The starting design is a nanobody that sits along the edge of a β-sheet in its target, a phage protein. No binding affinity has been measured here: the structures and outcomes alike are computed predictions.

Target sequence: MTEKLGVLLVDVPEPKRFYYMYVMDIEIGGKTVYTTDESDDREDVIDDAYKCIQEEAKKYPQFRWVALEELE

Starting nanobody sequence: DVQLVESGGGLVQPGGSLRLSCAASGRTNGSALMGWFRQAPGKEREFVVAIIGGVILKDAVSLEGRFTISRDNAKNTVYLQINSLRPEDTAVYYCASDLSRILDGYRDPAAYDYWGQGTLVTVSS

Predicted starting complex, target first:
């Protein structure tokens, strides 16, 4: 049974301009680079955010992991 | 089926400033690579600067610090702020986009699938 996938969110102090700040991955020169982006749109997060299982998220305690089905 | 529309070009004095805008519509929702290129008379199209998420991708033109790229995700618009304008900055400025997350060729116009019509910047000499 496959572990649930989720995204890594950044908790931003108020006031914030966007509802979500999330981690995304890109590839430059064969290397993965992680960055963040912001959106009010849940669909943007689902489409663009880095997906990982909760166990992997433990490597990044500065981010809050949220399962895809629980993303509000 | 991405559409890009540049605006903000015009005639300016040396030392002046302009802010160019690139409004995107269609299927650019989410984080796409957005780049600015320019083409001076008689020259090939030249990479200026690009952005994806929080990453800014620069080259020699933009490394001098006169060019600042920014995004407004709420408006699906990318801006190019050009300061301390010089006559050699005279060019048509193009906005371009690519939806790939593999960005090895971000300096190469051939790597971008979508292009705007361009906006002319003229700096008087």
């Amino acid at each position: 049974m496959t572990e649930k996938l989720g995204v890594l969110l950044v908790d931003v102090p108020e006031p914030k301009r966007f509802y979500y700040m999330y981690v995304m991955d890109i590839e430059i020169g064969g290397k993965t680079v992680y960055t963040t982006d912001e959106s009010d749109d849940r669909e943007d997060v689902i489409d663009d955010a880095y997906k990982c299982i909760q166990e992997e998220a433990k490597k990044y305690p500065q981010f809050r992991w949220v399962a895809l089905e629980e993303l509000e | 089926d991405v559409q890009l529309v540049e605006s903000g070009g015009g005639l300016v004095q040396p030392g002046g400033s302009l802010r160019l805008s690139c409004a995107a519509s269609g299927r650019t929702n989410g984080s796409a690579l957005m780049g600015w290129f320019r083409q001076a008379p008689g020259k090939e199209r030249e990479f200026v600067v690009a952005i994806i998420g929080g990453v800014i991708l620069k080259d020699a033109v933009s490394l001098e610090g006169r060019f600042t790229i920014s995004r407004d995700n709420a408006k699906n618009t990318v801006y190019l702020q050009i300061n301390s304008l010089r006559p050699e900055d005279t060019a048509v400025y193009y906005c371009a986009s690519d939806l790939s997350r593999i960005l090895d060729g971000y300096r190469d116009p051939a790597a971008y699938d979508y292009w705007g019509q361009g906006t002319l910047v003229t700096v008087s000499s």

Numbering runs sequentially along each chain, and residues belong to the nanobody unless marked as the target's. In CDR3, Arg101 and Leu103 pair backbone to backbone with target Glu27, and Arg101 forms a salt bridge with target Asp48. Ile52 and Val55 of CDR2 cover a hydrophobic patch around target Ile26, while Ser31 of CDR1 hydrogen-bonds to target Tyr22 and Asp37. Framework Arg71 and Asp72 form salt bridges with target Asp37 and Arg17, respectively. Each mutant is made from and compared with the template, the best design so far.

The first mutant combines Ser31Glu and Arg101Ala. Both original residues touch target Met24 and Asp48, alongside their other polar bonds. Predicted binding is much weaker, and the mutant cannot be placed reliably. Adding a carboxylate and removing a positive charge beside the target's aspartates probably both work against it.

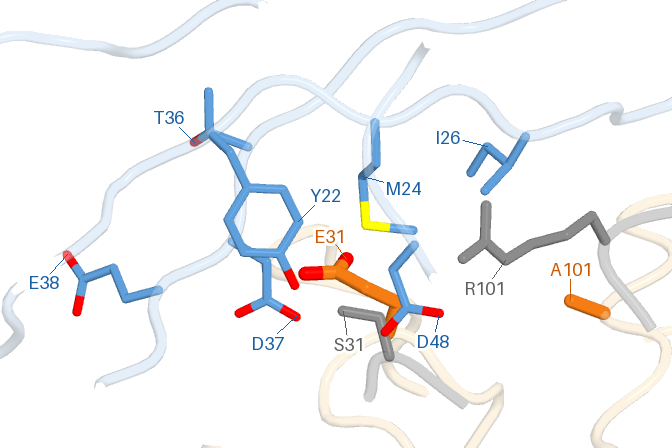
Arg101Ala and Ser31Glu laid onto the template's pose near target Tyr22, Met24, Asp37 and Asp48, with old side chains gray, new ones orange and target residues blue. Each close-up shows one of several predicted models, with close polar atoms joined by dashes; some don't hold up in repeat predictions, and the text doesn't count them.

Leu57Gln changes a CDR2 residue that grazes target Ile28, and Asp104Glu lengthens a CDR3 residue hydrogen-bonded to the backbone of target Gly29. The pair is predicted to weaken binding greatly, leaving the pose uncertain. Glutamine may suit the hydrophobic neighbor poorly, or glutamate may overreach the bond.

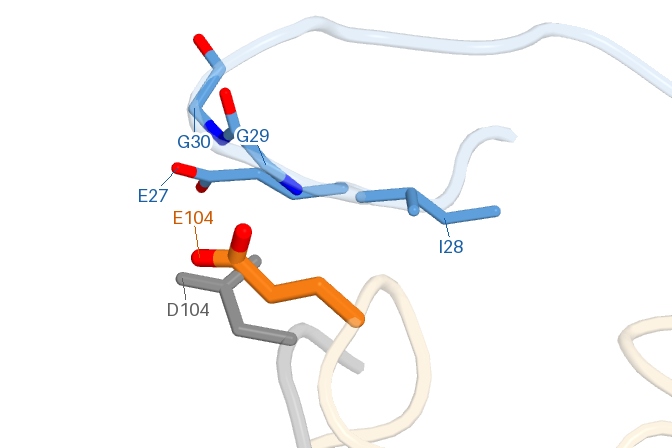
Asp104Glu laid onto the template's pose beside target Glu27, Ile28 and Gly29.

Next, Ser31Lys replaces the serine bonded to target Tyr22 and Asp37, while Asp104His replaces the partner of target Gly29. Predicted binding is weaker, and no dependable pose emerges. Lysine complements the local charge, but like glutamate it may be too long for a site where serine fits closely.

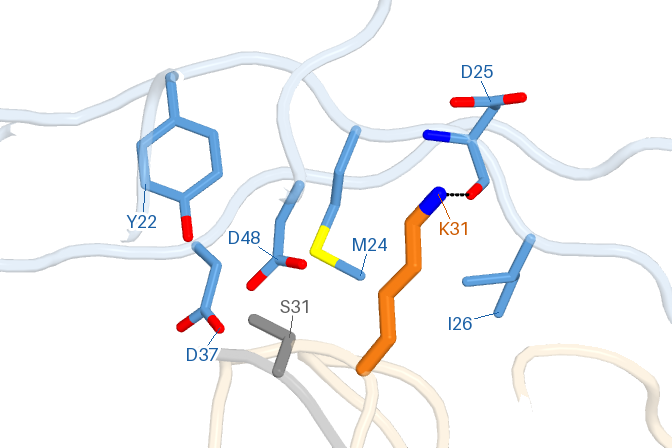
Ser31Lys among target Tyr22, Met24, Asp37 and Asp48.

In CDR2, Gly53Glu alters a residue lying lightly against target Met24 and Thr35 to Asp37, and Val55Asn one resting on target Ile26 and Thr35. Binding is predicted to be far weaker. The pose is unresolved, but glutamate plausibly crowds the interface and repels target Asp37, while asparagine gives up a hydrophobic contact.

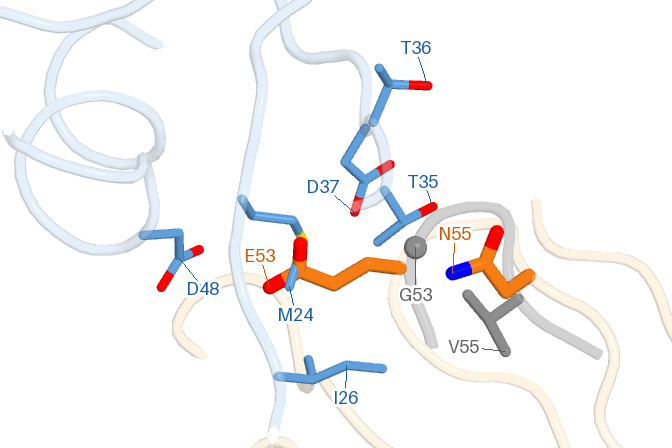
Gly53Glu and Val55Asn laid onto the template's pose near target Met24, Ile26, Thr35 and Asp37.

Gly30Trp and Ile52Phe introduce aromatic rings. Gly30 in CDR1 skirts target Asp44 and Asp48, and Ile52 lies on target Met24 and Ile26. These swaps are predicted to weaken binding sharply, and the complex has no trustworthy arrangement. A bulky, uncharged tryptophan may be ill suited to the acidic helix, though the two effects cannot be separated.

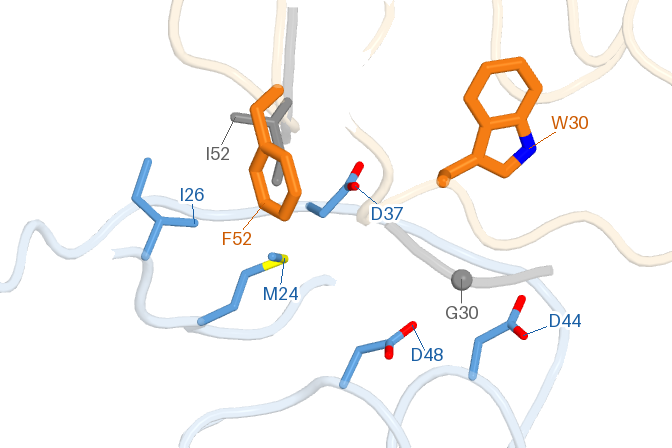
Ile52Phe and Gly30Trp with target Met24, Ile26, Asp44 and Asp48.

Another mutant pairs Leu103Tyr with Asp104Gly. The leucine nestles against target Ile26 and Ile28, and the aspartate bonds to target Gly29. Predicted binding weakens, with the pose left in doubt. Tyrosine may be too large for this spot, and glycine may loosen the loop where it pairs with the target strand.

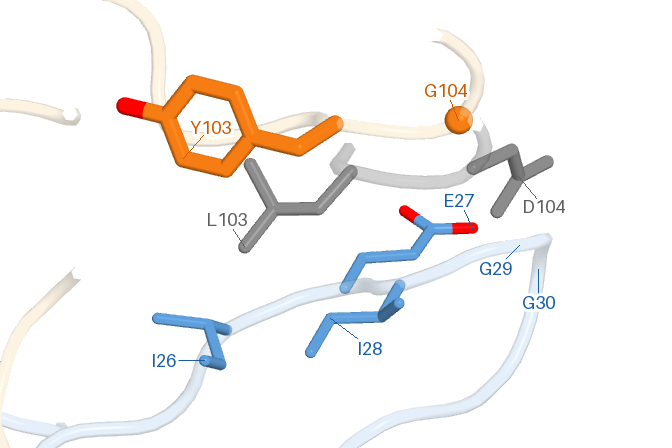
Leu103Tyr and Asp104Gly along target Ile26 to Gly30.

Gly30Arg places a long cation where glycine skirts target Asp44 and Asp48, and Leu103Ile reshapes the side chain on target Ile26 and Ile28. Predicted binding is stronger, and this mutant becomes the template. Arg30 hydrogen-bonds to target Ser39, and both it and Arg27 form salt bridges with target Asp44. Ile103 keeps the backbone pairing and the contact with target Ile28, though not Ile26. Charge complementarity is a likely contributor, and isoleucine's preference for strands may also help.

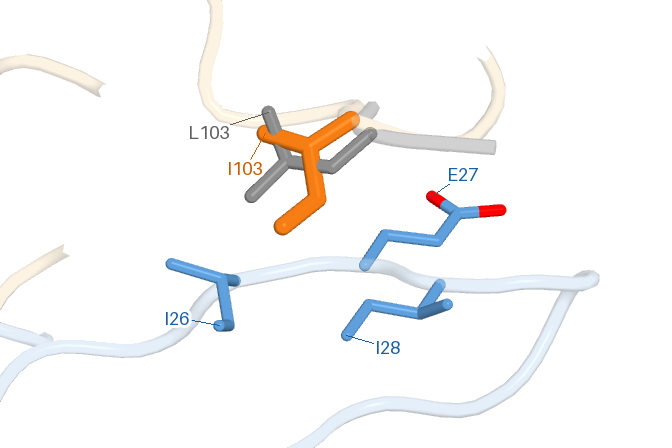
Leu103Ile beside target Ile26, Glu27 and Ile28.

Ile102Arg and Asp104His change the CDR3 residues that lean on target Glu27 and bond to target Gly29, respectively. Together they are predicted to weaken binding. Arg102 touches the glutamate without forming a salt bridge, and His104 finds no lasting partner. Ile103 gains a backbone bond to target Gly29, but Arg27 loses target Asp44 and Ile52 loses target Met24, which may outweigh it.

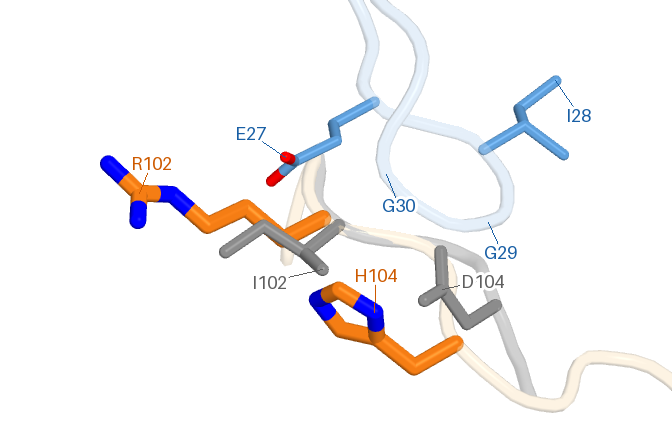
Asp104His and Ile102Arg near target Glu27, Ile28 and Gly29.

Ala32Pro changes a CDR1 residue with no persistent target contact, and Leu57Phe enlarges the one grazing target Ile28. The mutant is predicted to bind more weakly. Phe57 settles onto that isoleucine, Pro32 brushes target Asp48, and Arg101 bonds to the backbone of target Asp47. However, Arg27, Ser31 and Ile52 lose contacts with target Asp44, Asp48 and Met24, respectively, suggesting a cost elsewhere in the interface.

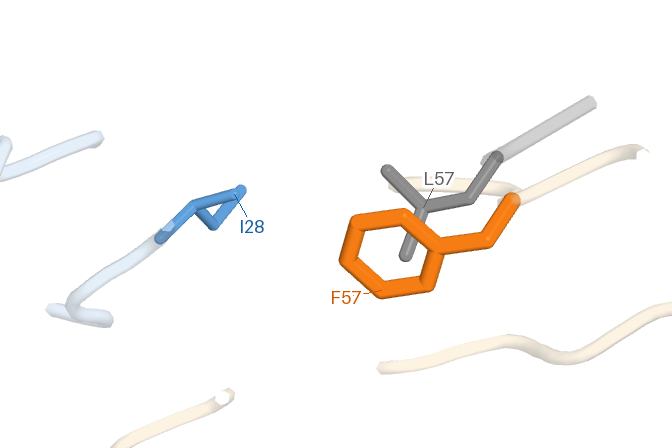
Leu57Phe next to target Ile28.

Arg101Leu removes the cation paired with target Asp48, and Ile103Ala shortens the side chain on target Ile28. Predicted binding is weaker. Both positions keep their backbone bonds to target Glu27, and Leu101 still touches target Met24, Ile26 and Asp48. The lost polar bonds to that aspartate and the lost contact between position 103 and target Ile28 are likely costs. Asp104 also ends up near the like charge of target Glu27.

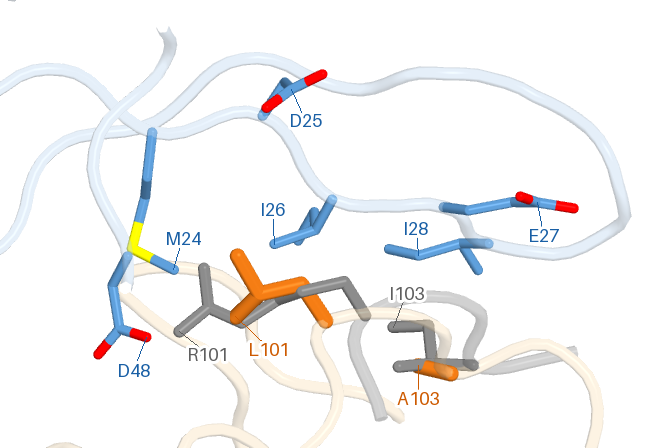
Arg101Leu and Ile103Ala with target Met24, Ile26, Glu27, Ile28 and Asp48.

Ile52Phe and Asp104His now come together, replacing the residue on target Met24 and Ile26 and the one bonded to target Gly29. The combination is predicted to strengthen binding and becomes the template. Phe52 spreads across target Met24, Asp25, Ile26 and Thr35, while Val55 shifts from target Ile26 to Val33. Ile103 and His104 both bond backbone to backbone with target Gly29. Fuller coverage of the sheet and longer strand pairing may explain the gain. Both swaps appear in earlier mutants with weaker predicted binding, so their surroundings seem to matter.

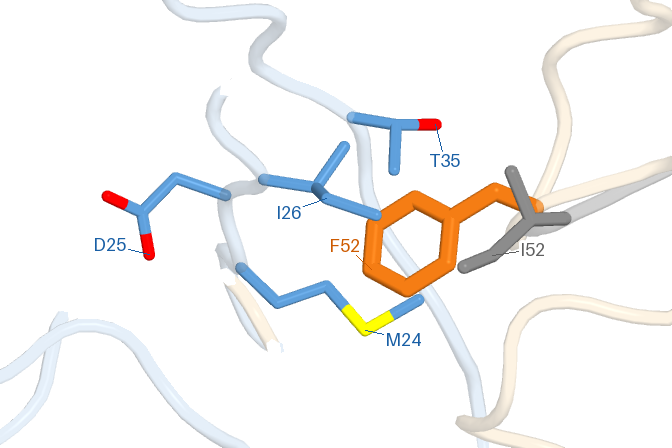
Ile52Phe over target Met24, Asp25, Ile26 and Thr35.

A triple mutant carries Gly54Gln, Leu57Phe and Ile102Arg. The glycine's backbone bonds to target Thr35, the leucine grazes target Ile28, and the isoleucine leans on target Glu27. Predicted binding strengthens, and all three swaps enter the template. Gln54 preserves the backbone bond, Phe57 rests on target Ile28, and Leu33 meets target Ile26. This time Arg102 does form a salt bridge with target Glu27. That bridge and the broader hydrophobic cover could both contribute.

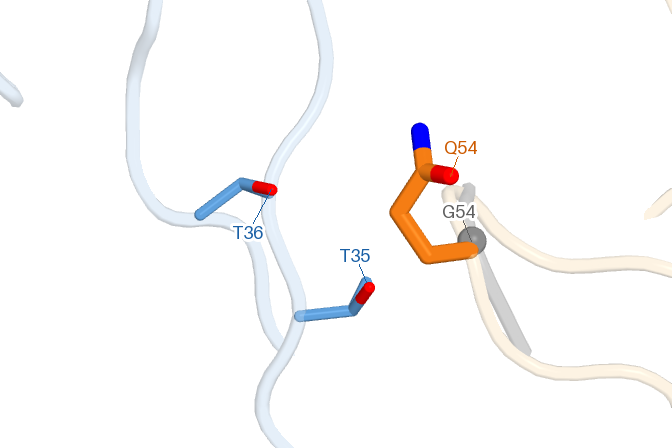
Gly54Gln beside target Thr35 and Thr36.

Arg101Leu, Arg102Asn and Ile103Tyr rewrite the stretch of CDR3 that runs along target Ile26 to Gly29 and reaches target Asp48. Predicted binding falls steeply, and no reliable placement is found. Losing two cations beside acidic residues is a plausible cause, and tyrosine may again be too bulky at 103.

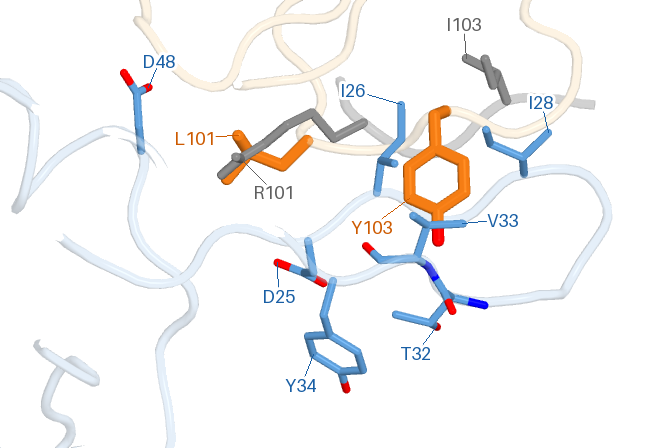
Ile103Tyr and Arg101Leu laid onto the template's pose near target Ile26, Ile28, Val33 and Asp48.

Arg27Trp replaces a CDR1 arginine now salt-bridged to target Asp47, and Arg101Pro replaces the arginine touching target Ile26, Glu27 and Asp48. This mutant is predicted to bind far more weakly, and its pose is uncertain. Both swaps remove positive charge, and proline may also distort the backbone that pairs with the target strand.

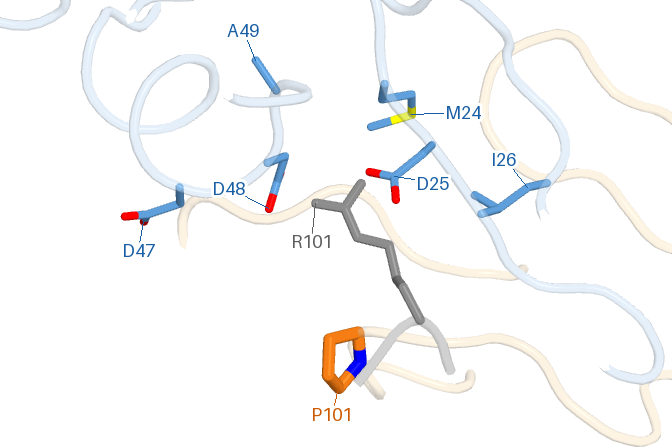
Arg101Pro near target Met24, Ile26, Asp47 and Asp48.

Ala32Pro in CDR1 and Asp98Leu in CDR3 alter residues that have no sustained contact with the target. They are predicted to strengthen binding, and the template takes both. Neither new residue engages the target steadily, so direct contacts do not explain the result. Ser31 gains bonds to target Asp37 and Asp48, and Arg27 trades target Asp47 for Asp44, while Leu33 and Asn73 each lose a contact. Altered loop shape or reduced negative charge might be responsible.

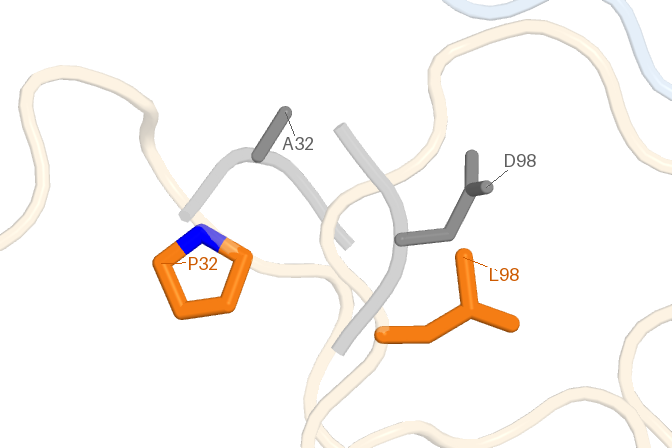
The Ala32Pro and Asp98Leu swaps, with no target residue close enough to be drawn.

Arg27Ile removes salt bridges to target Asp41 and Asp44, and Arg102Tyr removes the one to target Glu27. Predicted binding is essentially unchanged, so the template stays. Ile27 has no stable partner, Tyr102 lies against the glutamate, and the backbone of Asn29 bonds to target Asp44. These salt bridges appear dispensable here, perhaps because they are exposed to water or because the new contacts compensate.

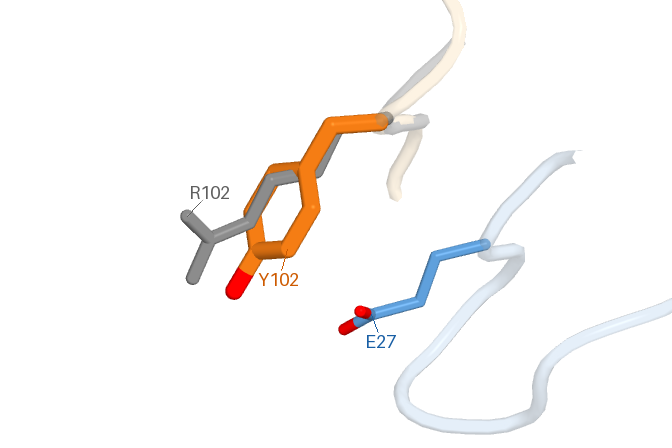
Arg102Tyr against target Glu27.

Asn29Tyr, Leu33Phe and Arg101Ile change, in turn, a hydrogen-bond partner of target Asp47, a residue just reaching target Ile26, and the salt-bridge partner of target Asp48. Predicted binding is much weaker, with no credible pose. Losing polar bonds to the acidic helix is a likely cause, although the added rings could also crowd the interface.

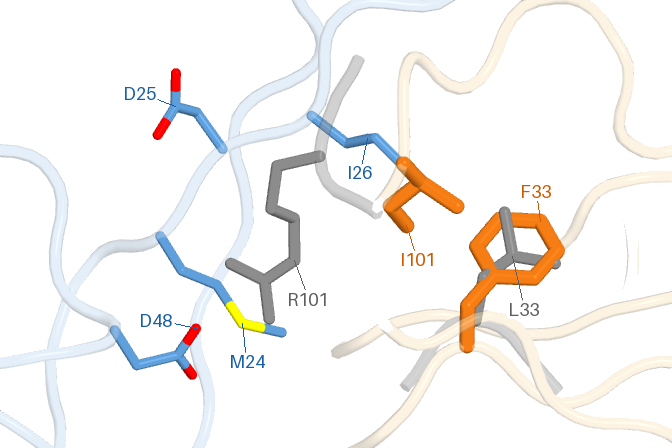
Arg101Ile and Leu33Phe laid onto the template's pose near target Met24, Ile26 and Asp48.

Arg102Val replaces the arginine salt-bridged to target Glu27, and His104Asp restores aspartate where histidine lightly contacts target Ile28 and Gly29. The swaps are predicted to weaken binding. Val102 still touches the glutamate and Asp104 bonds to target Gly29, but Ile103 loses its backbone bond to that glycine and Ser31 loses target Tyr22. Since tyrosine is tolerated at 102, the charge lost there may matter less than the added acid and shortened strand pairing.

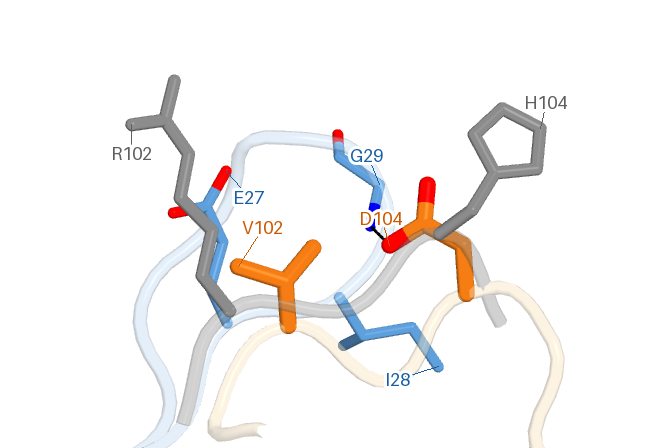
His104Asp and Arg102Val beside target Glu27, Ile28 and Gly29.

The best design overall carries Gly30Arg, Ala32Pro, Ile52Phe, Gly54Gln, Leu57Phe, Asp98Leu, Ile102Arg, Leu103Ile and Asp104His. Its interface is modelled with confidence, and its predicted binding is much stronger than that of the starting design.

Final nanobody sequence: DVQLVESGGGLVQPGGSLRLSCAASGRTNRSPLMGWFRQAPGKEREFVVAIFGQVIFKDAVSLEGRFTISRDNAKNTVYLQINSLRPEDTAVYYCASLLSRRIHGYRDPAAYDYWGQGTLVTVSS

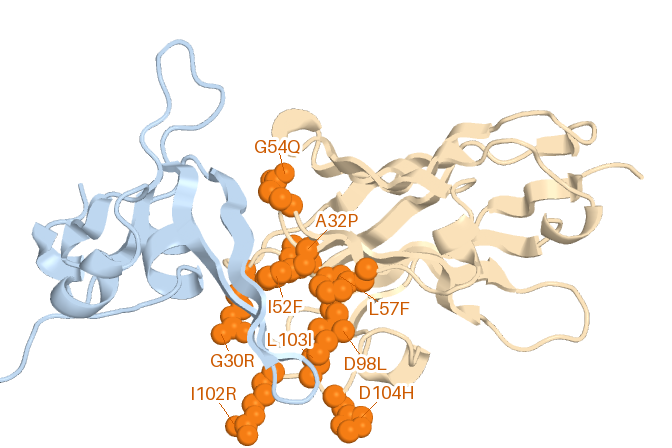
The final complex, with the target pale blue, the nanobody pale orange and side chains that differ from the start as orange spheres.

The predictions favor a binder that pairs with the target's strand edge, covers the adjoining hydrophobic patch and meets the surrounding acids with positive or polar groups. Because no swap is tested alone, the preferences at individual positions are inferences. In CDR3, the backbone at 101 and 103 bonds to target Glu27 and Gly29. Arginine is favored at 101, beside target Asp48, as every mutant lacking it has weaker predicted binding. Position 103 suits a medium-sized aliphatic side chain on target Ile26 and Ile28, whereas 102 accepts arginine or tyrosine.

In CDR2, the favored arrangement has phenylalanines at 52 and 57 covering target Met24, Ile26 and Ile28, with valine at 55 on target Val33, although the rings' value depends on the accompanying swaps. In CDR1, a small hydroxyl side chain suits 31, and arginine suits 30, though in the final design it simply rests against target Asp48. Framework Arg71, Asp72 and Asn73 keep their contacts with target Asp37, Arg17 and Phe18, but their importance is untested. The predictions argue against long charged side chains at 31, glutamate at 53, tryptophan at 30, tyrosine or alanine at 103, uncharged replacements at 101, and extra negative charge facing this acidic surface.